A binder for this bacterial SGNH hydrolase-type esterase domain-containing protein faces a mixed chemical problem. The site combines exposed backbone groups, which need hydrogen-bond partners when water is displaced, with nonpolar side chains that favor burial. All structures and outcomes here are computed, with binding effects predicted from modelled interfaces and never measured.

Target sequence: MREDRLRIVAFGDSLTSGLGVAQEEAYPAQLQRRLEAAGYRYRVINAGVSGETTAGGLRRVEWVLNSKPAIVILELGANDGLRGIDPAHTRSNLEAIIRRLQAAGVTVILAGMKLPPNYGKDYTDRFAAIYPELARKYHVPLMPFFLEGVAAREAMNQADGIHPTEAGYRAIVENLFKALQPFLVKPAS

Starting minibinder, 66 residues: MKPIERLIRRLERRPRLTDDERDALRDLKRFVDEGMPDPFDSGDIDPDDTDVAELIEAALGVDVLR

Structure prediction before any mutation:
Amino acid sequence: MREDRLRIVAFGDSLTSGLGVAQEEAYPAQLQRRLEAAGYRYRVINAGVSGETTAGGLRRVEWVLNSKPAIVILELGANDGLRGIDPAHTRSNLEAIIRRLQAAGVTVILAGMKLPPNYGKDYTDRFAAIYPELARKYHVPLMPFFLEGVAAREAMNQADGIHPTEAGYRAIVENLFKALQPFLVKPAS
Amino acid sequence: MKPIERLIRRLERRPRLTDDERDALRDLKRFVDEGMPDPFDSGDIDPDDTDVAELIEAALGVDVLR
């Protein structure tokens, strides 16, 4: 382990943990290679938990902070939405996570999530609105839609139509890299 | 043996895992490989004397046995 690298913690659910693909094909490992290829020295830690909700994430936010992250990529909420959890609760939990991370001096990159339209327009609109509202309120960088370029594309998803393939993760990583660039620092030597 | 490794061993010894337990086991093993802090370092929970579902919820924040 290279202890002197700044850490990016990938804090999320199965989309972060890489369910259904090898660990080296999930976005945290791909992102680390992308950063290295661009001359950055970061350790990207995969703190994904398959099936996790924002309530679950809030319960472990102190544990995430024990890793001493410089940056956290916050990718939670999809399981709340798929389970029909009231968007007000999802918002409250994400808000508490963001506030706790910012109070510790961590840069938070918020990954916006959207639900399929079959969940009903009112619910899906309320769910999707959480992310830009929190990003504005707390001045956190937002990826407007984490699965941009991936969602609903057969070649970008596994057989379940939900979890990305290696190629889907490659597309996610390019969007993430762009969002991260303003906050990255190059090593002194 | 670290507390998180004791939980992993308990899961590995079970003859059958649900899909949720299998996913939890994969995530726990990755946390060890990534060098993450042990979620049980506070000493409040004994991994040998606590129900597996409770340990998974404490470590990962997910409920796997319902």

The binder's second helix lays Asp23, Arg26, Asp27, Arg30, Phe31 and Glu34 across a target strand and nearby loops. In the loop that follows, Met36 and Pro37 meet the target helix bearing Trp63, while binder Leu60 and Val62 lie against target Val49. Each trial applies one or more swaps to the best design so far.

## Trial 1: D27E, F31W, V32A

Together, D27E, F31W and V32A make the modelled interaction much weaker. Binder Asp27 originally hydrogen-bonds to the backbone of target Ser50, and Phe31 rests against target Ala47, Val49 and Trp63. Val32, on the same helix, has no steady target contact. The variant cannot be placed reliably. Larger side chains at 27 and 31 may crowd the site, but no swap is isolated.

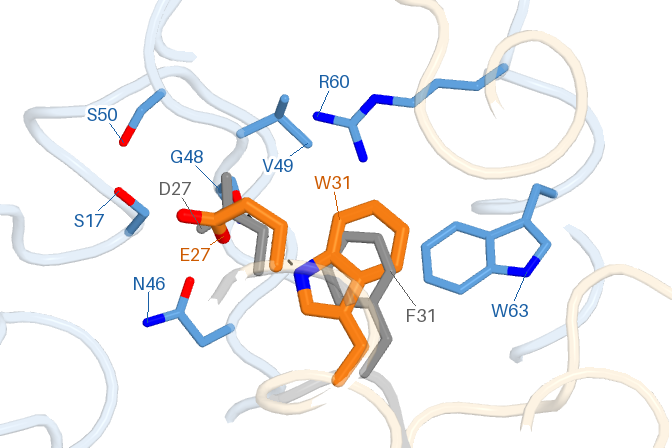
F31W and D27E, with old side chains in gray, new ones in orange, and target residues including Val49, Ser50 and Trp63 in blue. Dashes in these pictures mark polar contacts in a single prediction; only those that persist from model to model count as bonds in the text.

## Trial 2: D19R

D19R leaves the modelled interaction about the same. Neither side chain at this second-helix position steadily touches the target, which may be why reversing the charge matters so little. The starting design stays.

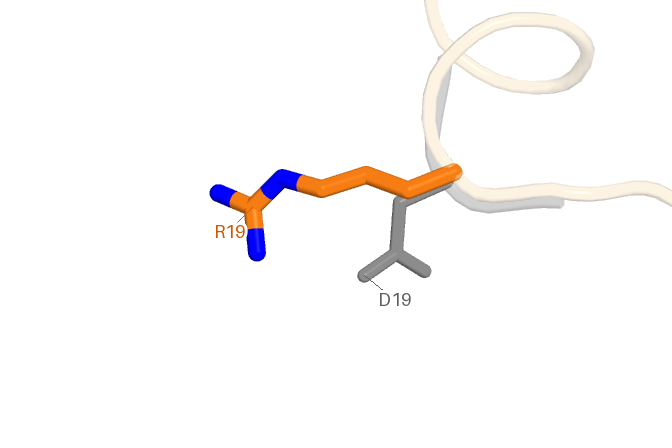
D19R, with no target residue close enough to draw.

## Trial 3: E34Q

With E34Q, the modelled interaction gets stronger, and the swap is carried forward. Binder Glu34 forms a salt bridge with target Arg43 and lies against Ile45 and Asn46 on the target strand. Gln34 gives up the salt bridge but hydrogen-bonds to the backbone of Asn46, while its own backbone bonds to Arg43. Unlike a carboxylate, an amide can donate hydrogen bonds, which plausibly suits the exposed strand better.

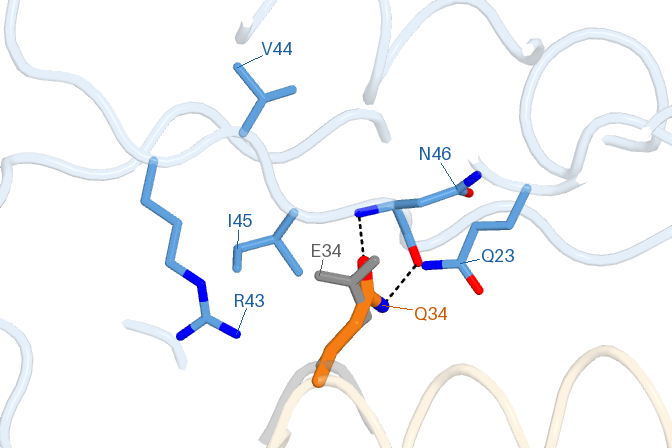
E34Q beside target Arg43, Ile45 and Asn46.

## Trial 4: S42D

S42D has little effect on the modelled interaction and is not kept. The swap adds negative charge to a binder loop, where neither serine nor aspartate finds a lasting partner on the target.

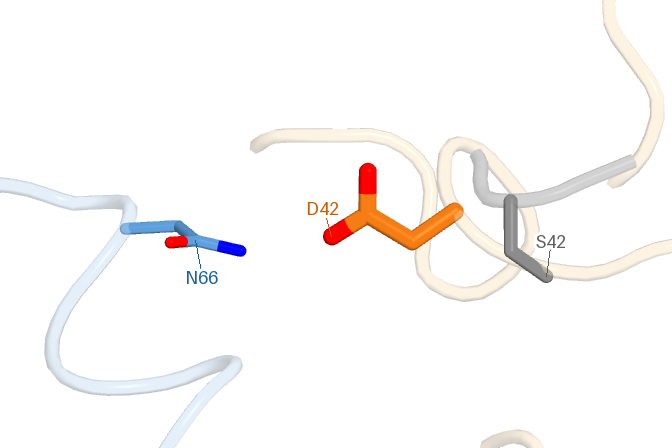
S42D near target Asn66.

## Trial 5: D23Y, D49T, D63E

Combining D23Y, D49T and D63E strengthens the modelled interaction, and all three are kept. On the binder's second helix, Asp23 touches target Ser50, whereas Tyr23 also reaches target Leu19. Binder loop positions 49 and 63 have no steady target contact before or after. An aromatic ring covering a leucine is a reasonable explanation, although the accompanying swaps may contribute.

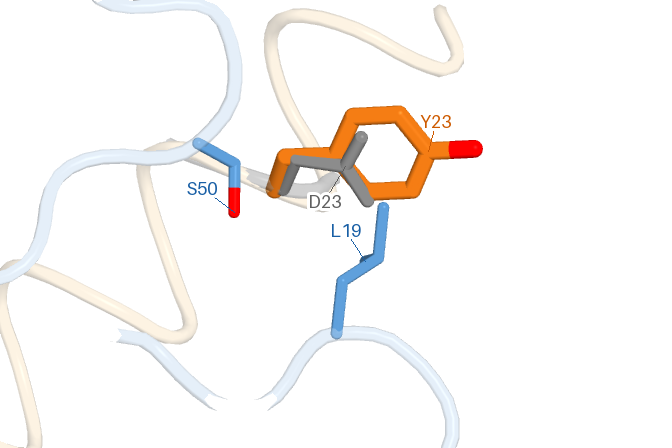
D23Y with target Leu19 and Ser50.

## Trial 6: I4V, D19R, L28F

After I4V, D19R and L28F, the modelled interaction is essentially unchanged, so none is retained. These positions in the binder's first two helices engage the target in neither form. Binder Met36 gains a contact with target Ala47, without evident benefit.

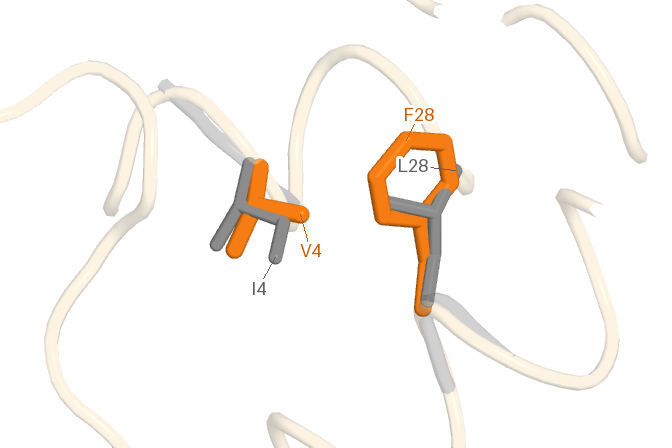
I4V and L28F, with no target residue near enough to show.

## Trial 7: D27W, Q34L, M36L

D27W, Q34L and M36L weaken the modelled interaction sharply. Beforehand, binder Asp27 and Gln34 hydrogen-bond to the target backbone, and Met36 lies against target Ile45 and Trp63. Afterward, no dependable binding arrangement emerges. Leucine lacks a polar group and tryptophan is far bulkier than aspartate, so lost hydrogen bonds and crowding are both possible causes.

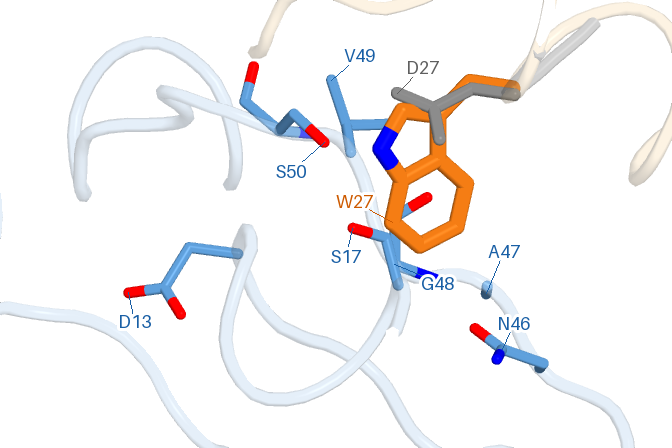
D27W laid onto the earlier design's pose, near target Gly48, Val49 and Ser50.

## Trial 8: P39V

P39V alone makes the modelled interaction much weaker. Binder Pro39 only grazes target Trp63, while Val39 makes fuller contact with it, so the contacts do not explain the loss. Proline restricts backbone motion and may hold this loop in a useful shape.

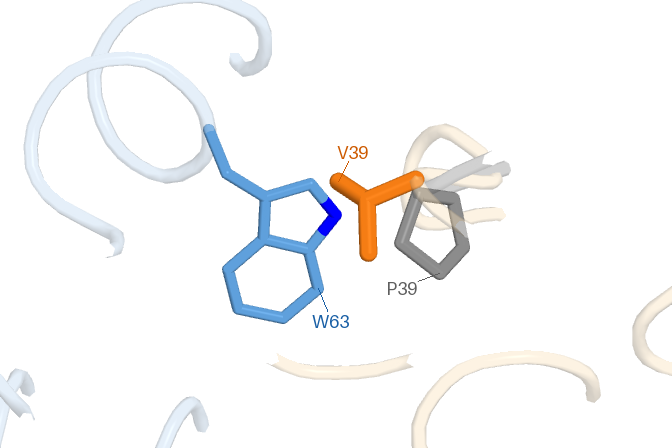
P39V beside target Trp63.

## Trial 9: Y23F, D27N, P37Y

With Y23F, D27N and P37Y, the modelled interaction becomes far weaker. Binder Phe23 trades target Leu19 for Val49, and Asn27 loses the aspartate's bond to the target Ser50 backbone. Binder Arg26, though unchanged, loses its bonds to the backbone of target Ser17, Gly18 and Val21. Binder Tyr37 adds contacts with target Ser67 and Lys68, and packing increases around target Trp63, but these gains apparently cannot replace the hydrogen bonds.

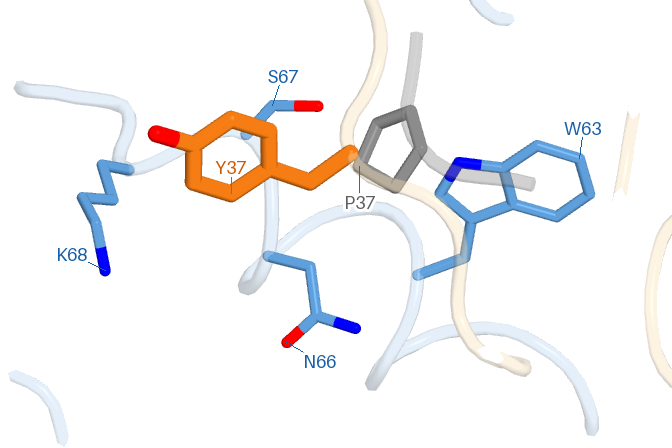
P37Y with target Trp63, Asn66, Ser67 and Lys68.

## Trial 10: K2S

K2S makes no appreciable difference to the modelled interaction and is dropped. It removes a positive charge near the binder's amino terminus, where neither residue maintains contact with the target.

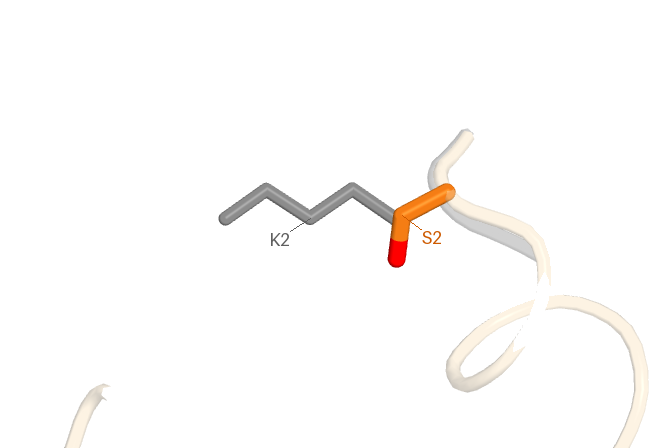
K2S, with no target residue within drawing range.

## Trial 11: F31W, P37D, L60F

The swaps F31W, P37D and L60F greatly weaken the modelled interaction. Binder Trp31 still meets target Val49 and Trp63 but loses Ala47. Binder Asp37 keeps its backbone bond to Trp63 but lacks proline's contact with target Asn66. On the binder's third helix, Phe60 touches Val49 as leucine does, while binder Asp27 no longer does so. The larger rings may disturb the fit around Val49, and new contacts elsewhere with target Gln23 and Trp63 do not rescue it.

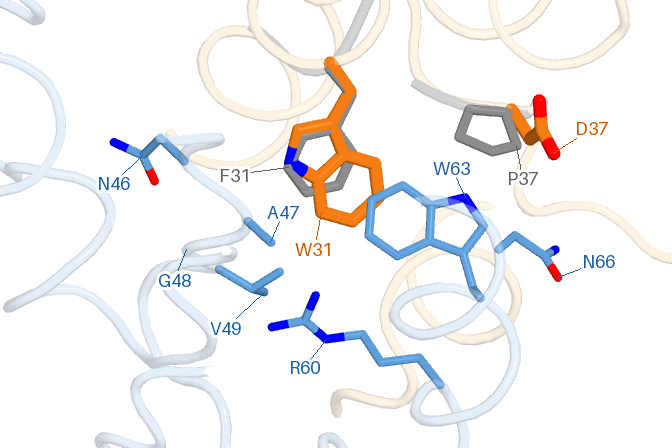
F31W and P37D with target Ala47, Val49, Trp63 and Asn66.

## Trial 12: D19R

D19R, now applied alone to the design carrying Tyr23 and Gln34, again leaves the modelled interaction about level. Binder position 19 still has no steady target partner with either charge, and aspartate stays.

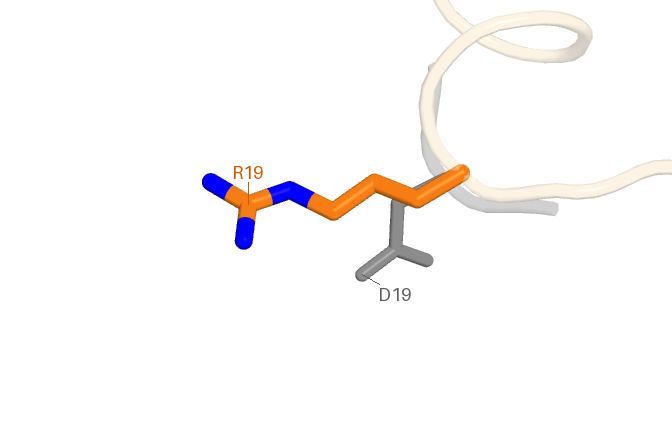
D19R, with no target residue close enough to appear.

## Trial 13: F40L, I45V, L65P

F40L, I45V and L65P yield a stronger modelled interaction and enter the best design so far. None of these binder loop positions steadily contacts the target, before or after, but binder Pro39 now settles against target Trp63. The swaps may act indirectly through loop shape. Their separate roles are unknown, and the same Pro39 contact appears in trials 9 and 11, so it does not ensure a gain.

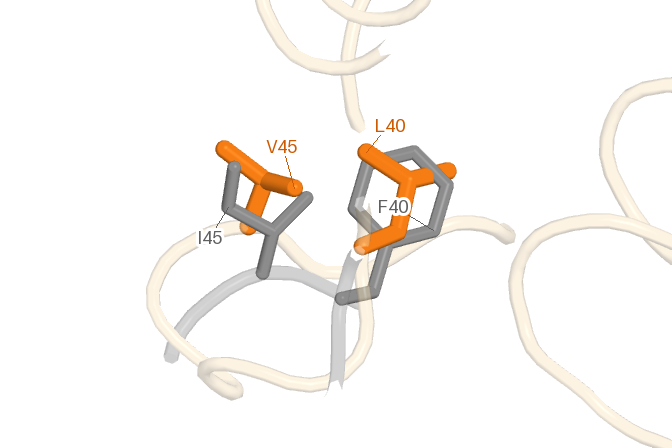
F40L and I45V, with no target residue near enough to draw.

## Trial 14: R30L, P37I, P39A

Under R30L, P37I and P39A, the modelled interaction gets much weaker. Binder Arg30 ordinarily hydrogen-bonds to target Asn46 and Gly48 and lies along target Ser17 and Gln23, while both prolines engage target Trp63. The variant has no trustworthy placement. Leucine cannot reproduce arginine's bonds, and removing the prolines may also loosen the loop.

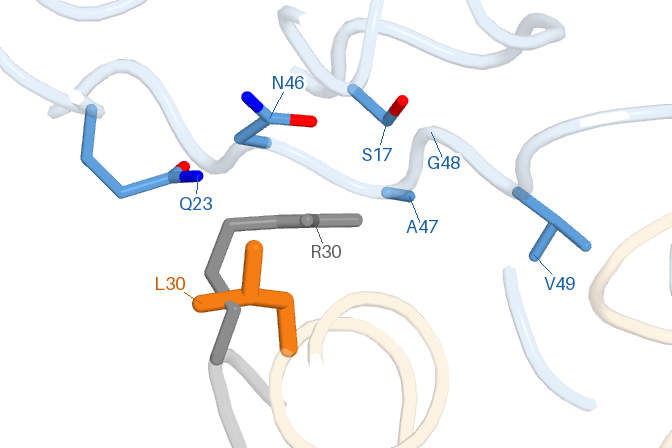
R30L laid onto the earlier design's pose, near target Ser17, Gln23, Asn46 and Gly48.

## Trial 15: M36L

With M36L, the modelled interaction holds steady, and methionine is retained. Both side chains reach from the binder loop to target Ile45 and Trp63, suggesting that either nonpolar shape will serve. This tolerance points toward D27W or Q34L as the likelier trouble in trial 7, although the surrounding design differs.

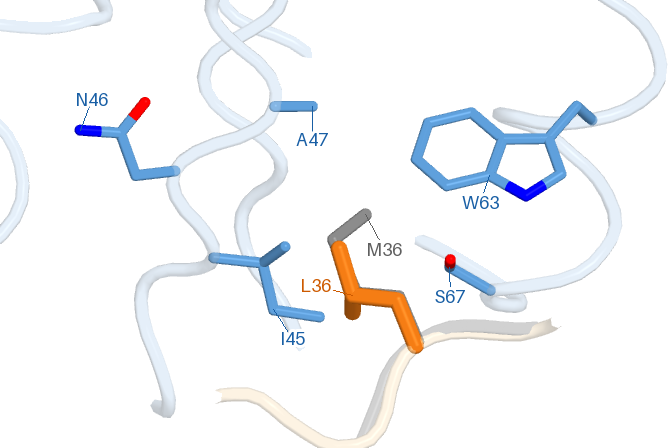
M36L with target Ile45 and Trp63.

## Trial 16: R26N, F31Y, P39V

R26N, F31Y and P39V leave the modelled interaction far weaker, with a binding geometry too uncertain to describe. Asparagine is probably too short to replace binder Arg26's bonds to the target backbone, and Tyr31 brings a hydroxyl to a ring that sits among nonpolar target residues. However, P39V is already damaging alone in trial 8, so neither other swap can be blamed with confidence.

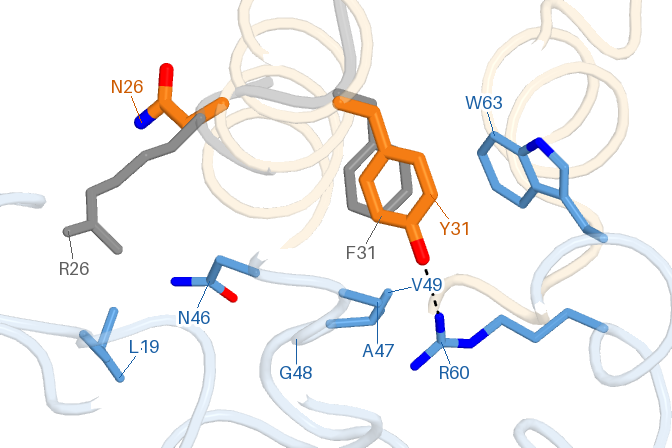
F31Y and R26N with target Leu19, Ala47, Val49 and Trp63.

## Trial 17: A53P

A53P neither strengthens nor weakens the modelled interaction noticeably and is not adopted. Neither residue at this third-helix position steadily touches the target. Proline often disrupts helices, but no cost to predicted binding shows here.

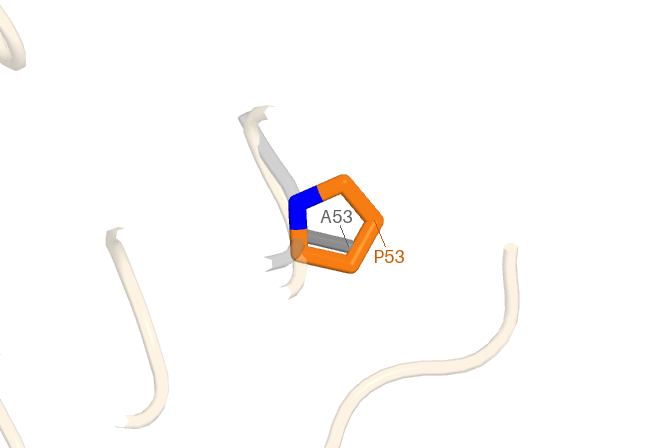
A53P, with no target residue close enough to show.

## Trial 18: R30H, Q34D, V62I

R30H, Q34D and V62I make the modelled interaction weaker. Binder His30 touches only target Gln23, losing arginine's bonds to target Asn46 and Gly48. Binder Asp34 keeps its backbone bond to target Arg43 but loses Asn46. In the binder's last loop, Ile62 preserves valine's contacts with target Val49 and Glu52. The shorter side chains at 30 and 34 are therefore the likelier cause.

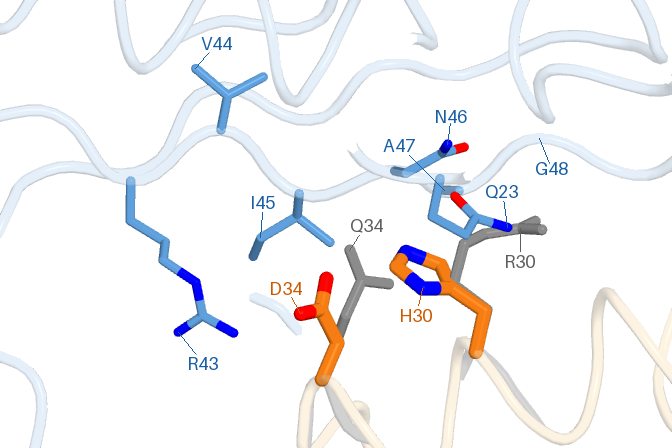
R30H and Q34D with target Gln23, Arg43, Asn46 and Gly48.

## The final design

The best design overall comes from trial 13 and carries D23Y, E34Q, F40L, I45V, D49T, D63E and L65P. Its modelled interaction is much stronger than that of the starting design, and its interface is predicted with confidence.

Final sequence: MKPIERLIRRLERRPRLTDDERYALRDLKRFVDQGMPDPLDSGDVDPDTTDVAELIEAALGVEVPR

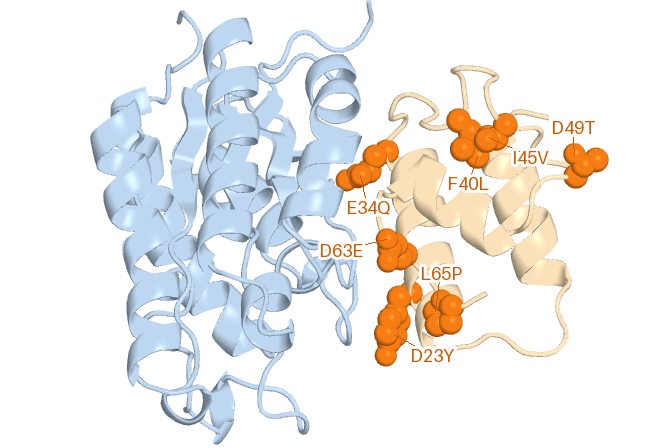
The final complex, with the target pale blue, the binder pale orange, and side chains that differ from the start as orange spheres.

## What this target wants

The predictions favor a helix whose polar side chains reach the target's backbone: Arg26 for target Ser17, Gly18 and Val21, Asp27 for target Ser50, Arg30 for target Asn46 and Gly48, and Gln34 for target Asn46. Of these, only the preference for glutamine over glutamate is isolated by a single swap.

Around these bonds, they favor closely fitted nonpolar surfaces. Binder Tyr23 covers target Leu19, Phe31 spans target Ala47, Val49 and Trp63, and binder Leu60 and Val62 also meet Val49. The binder loop facing Trp63 accepts methionine or leucine at 36, retains Pro37, and strongly prefers proline to valine at 39.

The predictions disfavor combinations that shorten the arginines at 26 or 30, replace Asp27 or Pro37, or enlarge Phe31, although individual blame remains uncertain. Single charge swaps away from the interface do little, and added packing appears to be a poor trade when it costs hydrogen bonds to the target's backbone.